Q: How can a small protein fit a site that mixes oily side chains, which favor burial, with charged and polar groups, which need partners once water is displaced? The target is heme oxygenase from Burkholderiales, and the binder is a 63-residue minibinder.

Target sequence: MTLDVLTALRAATAQRHAELDTRTPLAAPEPDLRAYRNHLQLLEAWLAPIHAWLLAAPLPHLQRRDYLSLIQSDLAHPALQGVAAAPALADAEPWPQQESEAYRWGVAYVIEGSQLGGAVLYKHLRERLAPHPLEYLRGGGNPGPRWQQFLTALRGAVVTAPQIEDACRGARQAFDSLIALLNSSSEETAGRP

Starting binder: SNKSIAFLMLIQFRVMEYIDAIIEKDDDDDDDDDDKIEEIKEKIIEYLNNGDFEKLMKLLRQL

Predicted complex (target, then binder):
Amino acid sequence: MTLDVLTALRAATAQRHAELDTRTPLAAPEPDLRAYRNHLQLLEAWLAPIHAWLLAAPLPHLQRRDYLSLIQSDLAHPALQGVAAAPALADAEPWPQQESEAYRWGVAYVIEGSQLGGAVLYKHLRERLAPHPLEYLRGGGNPGPRWQQFLTALRGAVVTAPQIEDACRGARQAFDSLIALLNSSSEETAGRP
Amino acid sequence: SNKSIAFLMLIQFRVMEYIDAIIEKDDDDDDDDDDKIEEIKEKIIEYLNNGDFEKLMKLLRQL
């Protein structure tokens, strides 16, 4: 019986997804440019410590994209001039330097999967936040085929039980890092008069 | 606000799990997966644009 890495990754991240669900507001907010800047600041803090690590050791058969540069370009965009600045966030915890390739696939699973949500947010927000171009959310413009290519490569690279365990550890770490930043952002805002 | 940040993070990171689960359940034909992903995206976008947050959360929580 062949183990399925996607079933394992979904199970490994389910509690973290449930934790995000508990933070859901009772009614959908209407995010403004300040909310988008704060979203990107959190994502920048999340991705910055892994950026060099991801670029230095590319995963086989995976097209590389520089999401951090897109985030930084959007943060620097003139449409944000005059928008109130949030306090700088500390970067996420440093990533392990000598983790397995399978672990890196697990981290990439979280990053690449988030691009589907980015495309949804782009379509939802693009008129409201104009003239900001939302280039990070727009990404490549068609995330479905990229996601399927990613999943095919992932299934080919992560097949043994130890590899699947490493990938799950990577995915859990990526989510835990993100949730820690979200918690720190909430406490920092609540602590201000 | 924290609620807007939580909302953006929820959408950014929850959609992938929902799409993966729907594709897995359908005993899929690989040729159809891209169409299924696009259909799911459009429904989520419709609920967001209409302010139908309760329906959106019901959809996402079916998993």

A: Each round probes that by editing the binder and comparing it with the running best. All structures and binding effects here are predictions, not measurements, and may be mistaken.

Q: What do L10I and R61Y do?

A: Binder Leu10, in helix 1, rests against target Leu20, Asp21 and Thr24; binder Arg61, in helix 3, grazes that aspartate. The predicted effect is negative. No reliable placement emerges, leaving the cause open.

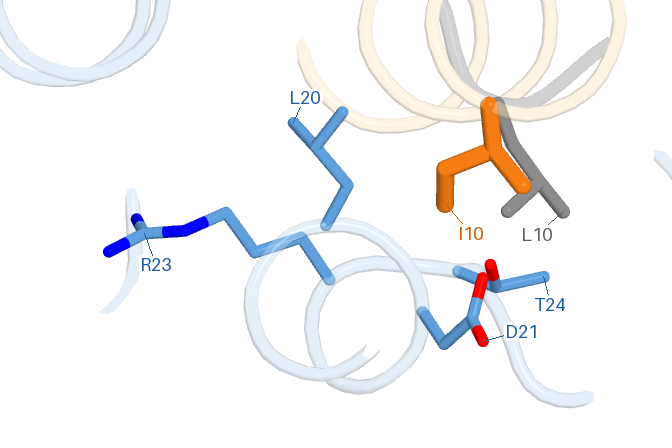
L10I beside target Leu20, Asp21 and Thr24, with the old side chain gray, the new orange and the target blue. These views use one predicted model apiece and draw its polar contacts as dashes; the discussion ignores those that don't recur across predictions.

Q: And F13L with R61F?

A: Binder Phe13, in helix 1, nestles among target Leu43, Trp46, Val110, Ser114, Phe175 and Leu178, while binder Arg61 is peripheral. The modelled interface deteriorates. Its geometry is uncertain, but leucine may underfill this oily pocket.

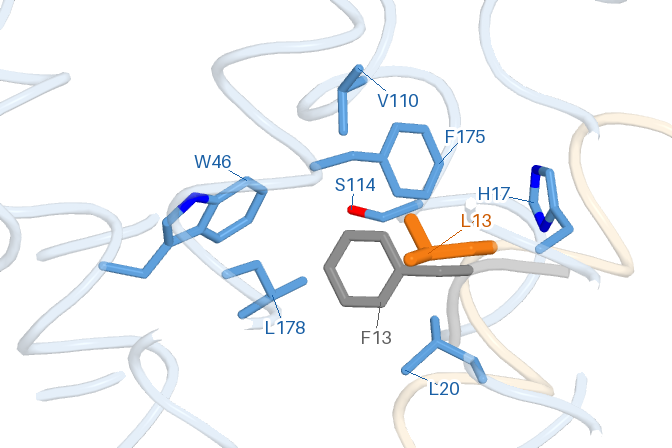
F13L among target Trp46, Val110, Phe175 and Leu178.

Q: What about E17R and E42I?

A: Binder Glu17, in helix 1, touches target Arg10 and hydrogen-bonds to target His17; binder Glu42, in helix 2, skims target Lys123. The predicted effect is negative, with no dependable pose. Removing acids near positive residues may be unfavorable.

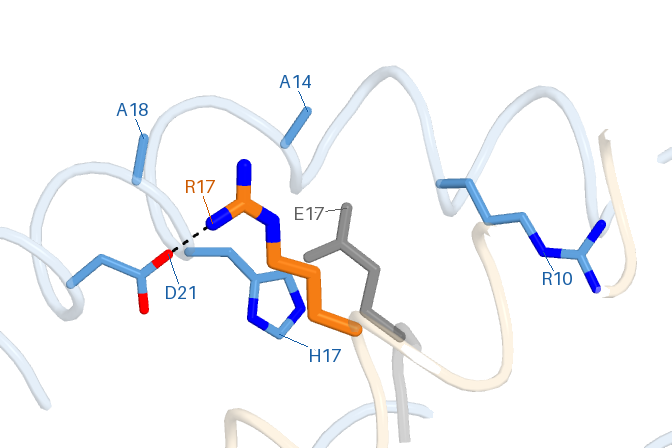
E17R near target Arg10 and His17.

Q: How do A21W and I45Q fare?

A: Binder Ala21, in helix 1, just reaches target Arg10; binder Ile45, in helix 2, lies against target Val120 and Lys123. The modelled interface deteriorates. Placement is unresolved, though tryptophan's bulk or glutamine's polarity could be responsible.

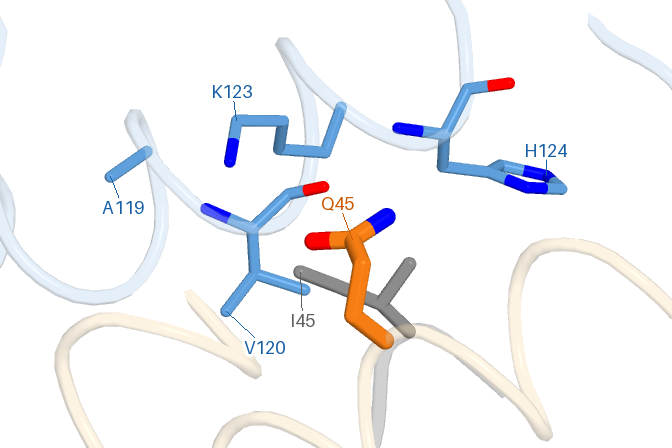
I45Q, laid onto the earlier design's pose, near target Val120 and Lys123.

Q: What follows from A21K and F53Y?

A: Binder Ala21 is marginal, whereas its Phe53, in helix 3, covers target Thr24 and loop residues Leu26 to Ala28. The modelled interface improves, and both edits stay. Lysine remains marginal, while tyrosine hydrogen-bonds to target Pro25's backbone, plausibly adding a polar anchor to the ring's packing.

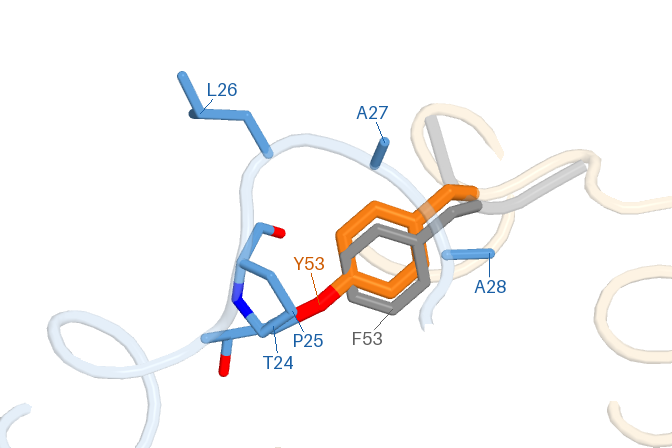
F53Y beside target Thr24 through Ala28.

Q: And K3R, L10K and E17N?

A: Binder loop residue Lys3 meets target Pro25, binder Leu10 meets target Leu20, Asp21 and Thr24, and binder Glu17 meets target His17. The predicted effect is negative. Arginine makes little contact and asparagine keeps the histidine. Lysine forms a salt bridge with target Asp21 but loses leucine's other partners, perhaps a poor trade.

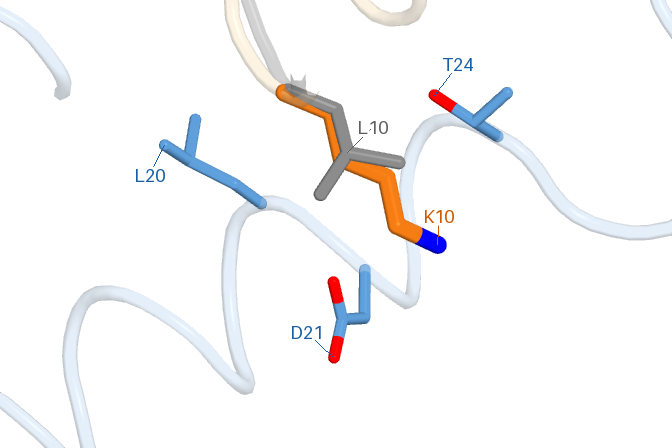
L10K near target Leu20, Asp21 and Thr24.

Q: What does L48I do alone?

A: Binder Leu48, in helix 2, leans on target His124. The modelled interface deteriorates sharply, leaving no trustworthy pose. Isoleucine is equally large but branches nearer the backbone, so shape or helix stability probably matters here.

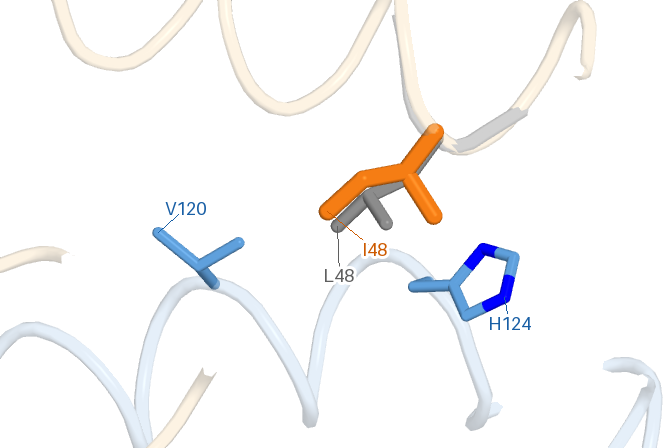
L48I beside target Val120 and His124.

Q: How about R14K, D28E and I37A?

A: Binder Arg14, in helix 1, touches target His17 and pairs with target Asp21. The binder's loop Asp28 has no lasting partner, and its Ile37, in helix 2, contacts target Gly144 and Gln148. The predicted effect is negative. Lysine keeps the salt bridge but loses the histidine, and neither glutamate nor alanine holds a contact, suggesting a cost from lost packing.

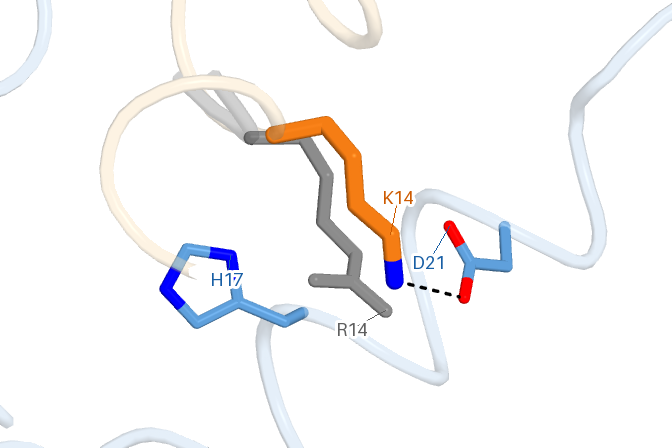
R14K beside target His17 and Asp21.

Q: What happens with M16F and I45V?

A: Binder Met16, in helix 1, touches target Tyr109, Gly113 and Trp147; binder Ile45 touches target Val120 and Lys123. The predicted effect is positive, so both carry forward. Valine retains its partners, while phenylalanine adds target Leu116 and Phe175, possibly filling this aromatic recess better. Binder Glu38 also gains a salt bridge to target Lys123.

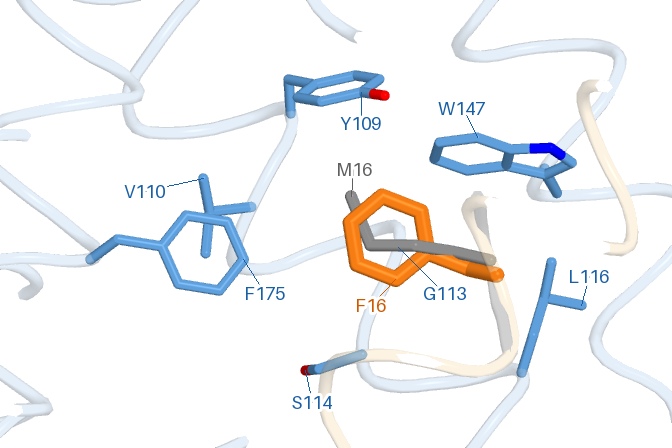
M16F among target Tyr109, Leu116, Trp147 and Phe175.

Q: And A6E?

A: Binder Ala6, early in helix 1, sits against target Arg23. The modelled interface improves, and the edit is kept. Glutamate forms a salt bridge with that arginine and reaches target Leu182, so both charge and length may help.

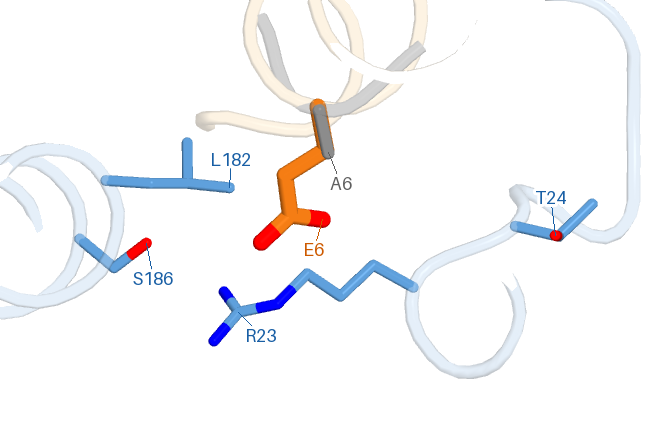
A6E near target Arg23 and Leu182.

Q: What of D34N, N49D and L63G?

A: In binder helix 2, Asp34 touches target Pro145 and Asn49 hydrogen-bonds to target His124; the binder's terminal Leu63 has no stable contact. The predicted effect is positive, and all three join the running best. Their contacts are unchanged and binder Glu6 loses its salt bridge, so the contacts don't explain the gain.

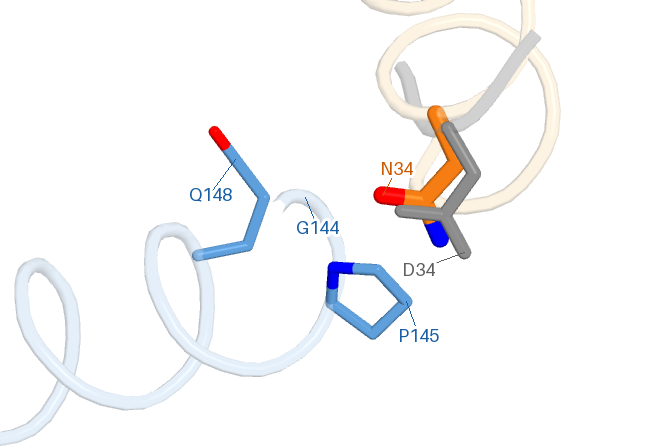
D34N near target Gly144, Pro145 and Gln148.

Q: How do F13W, I23L and L48E turn out?

A: Binder Phe13 occupies the oily pocket, its Ile23 in helix 1 lacks a regular partner, and its Leu48 meets target His124. The predicted effect is strongly negative, and the binder cannot be placed reliably. Tryptophan may crowd the pocket, but losing Leu48 could suffice, given L48I.

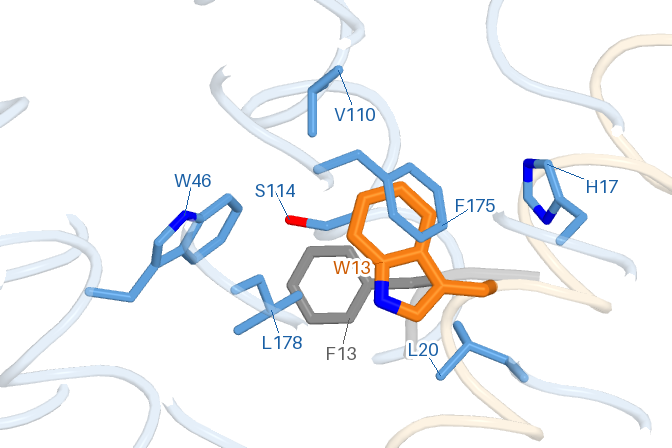
F13W among target Trp46, Val110, Phe175 and Leu178.

Q: And K3S, M9I and D29S?

A: Binder Lys3 touches target Pro25, binder Met9 in helix 1 contacts target His39, Leu42 and Leu43, and binder loop residue Asp29 has no persistent contact. The predicted effect is neutral, so none is kept. The serines change little. Isoleucine trades the two leucines for target Leu178 and Leu182, perhaps an even exchange.

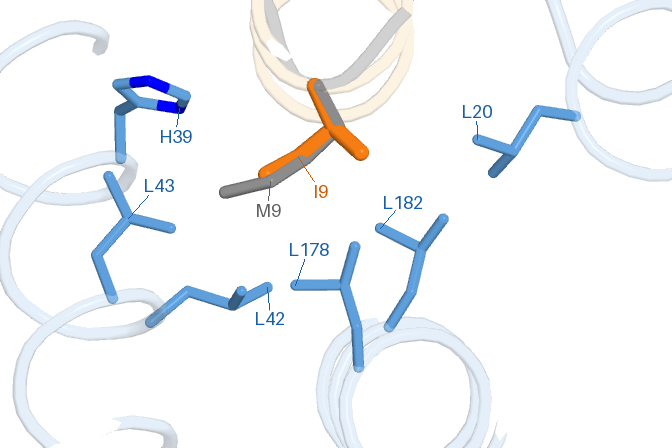
M9I among target His39, Leu42, Leu178 and Leu182.

Q: What comes of N2D and K41I?

A: Binder loop residue Asn2 brushes target Ala190. Binder Lys41, in helix 2, touches target Val120 near the likewise positive target Lys123. The modelled interface improves, and both edits stay. Aspartate only skims target Pro25 and Pro29. Isoleucine fits against target Val120 and Lys123, plausibly replacing repulsion with nonpolar packing.

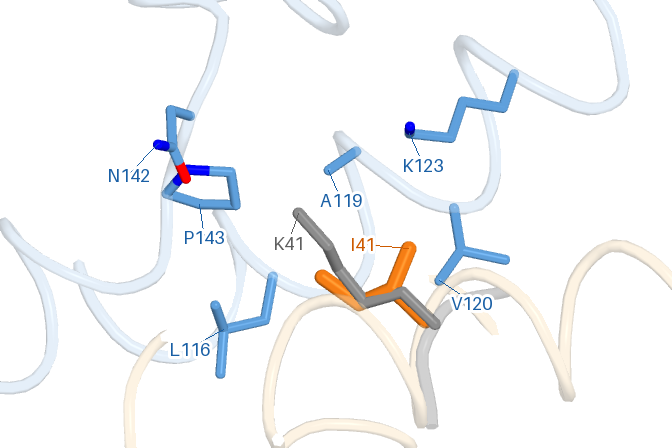
K41I beside target Val120 and Lys123.

Q: What about R14E and Y53N?

A: Binder Arg14 pairs with target Asp21, while binder Tyr53 now hydrogen-bonds to target Thr24 and covers the adjoining loop. The modelled interface deteriorates. Glutamate hydrogen-bonds to target His17 but forfeits the salt bridge, and asparagine retains only target Ala28. Either loss could matter.

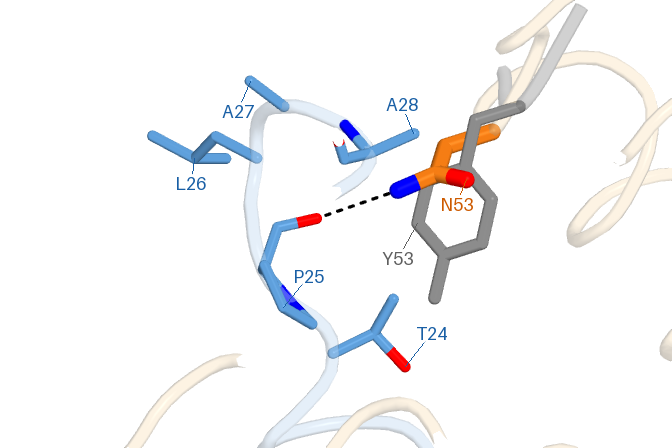
Y53N beside target Thr24 through Ala28.

Q: And M9L with F13M?

A: Binder Met9 touches target His39, Leu42 and Leu43, next to binder Phe13 in its pocket. The modelled interface holds about level, and the running best stands. Leucine contacts target Leu42, Leu178 and Leu182; methionine contacts target Leu20, Ser114, Phe175 and Leu178. Nonpolar repacking may offset the missing ring.

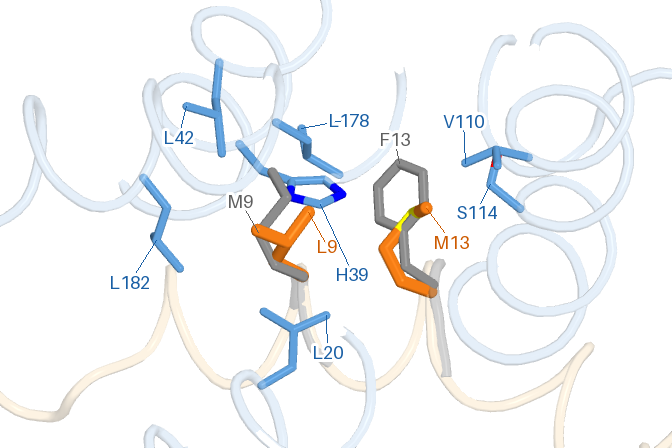
F13M and M9L among target Leu20, Leu42, Phe175 and Leu178.

Q: What do Q12D, F16Y and D20E do?

A: Along binder helix 1, Gln12 hydrogen-bonds to target His39 and the backbone of target Ser114, Phe16 fills the aromatic recess, and Asp20 pairs with target Arg10. The predicted effect is neutral, and none is adopted. Aspartate keeps the histidine bond and switches to target Gly118's backbone, tyrosine bonds to target His17, and glutamate adds a bond to target Tyr109. The new hydrogen bonds may merely repay the cost of shedding water.

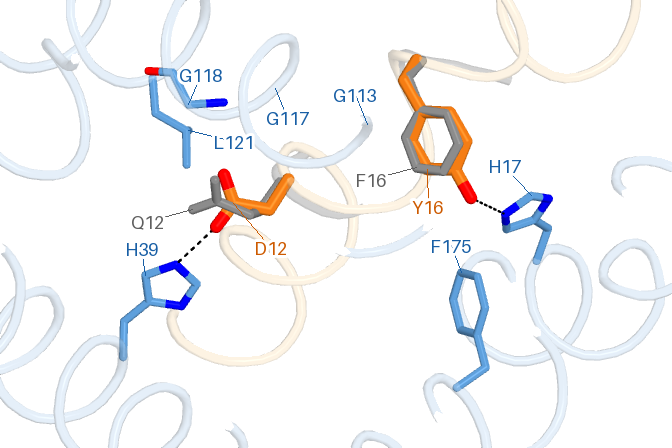
F16Y and Q12D near target His17, His39 and Gly118.

Q: Which design comes out best overall?

A: The one carrying N2D, A6E, M16F, A21K, D34N, K41I, I45V, N49D, F53Y and L63G. Its modelled interface improves greatly on the start and is predicted with confidence.

Final binder: SDKSIEFLMLIQFRVFEYIDKIIEKDDDDDDDDNDKIEEIIEKIVEYLDNGDYEKLMKLLRQG

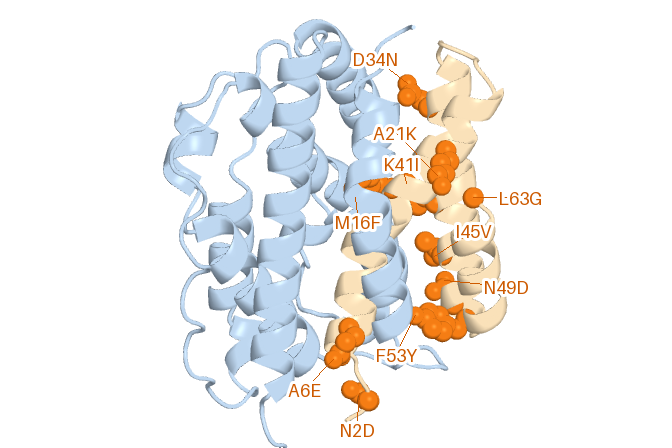
The final complex, with the target pale blue, the binder pale orange and side chains that differ from the start as orange spheres.

Q: So what does this target want from a binder?

A: In binder helix 1, the predictions favor a nonpolar face of Met9, Leu10, Phe13 and Phe16, with some freedom at position 9 and methionine tolerated at 13 alongside Leu9. Around it, binder Glu6 faces target Arg23, binder Gln12 bonds to target His39, binder Arg14 pairs with target Asp21, and binder Asp20 with target Arg10.

They also favor binder Ile41 and Val45 over target Val120, binder Leu48 against target His124, and binder Tyr53 on the loop after target Thr24. They disfavor replacing Leu48, even with its isomer. More tentatively, since those edits come in groups, they argue against leucine or tryptophan at binder position 13, replacing Leu10, reversing the charge at 14 or 17, and shrinking 37 or 53.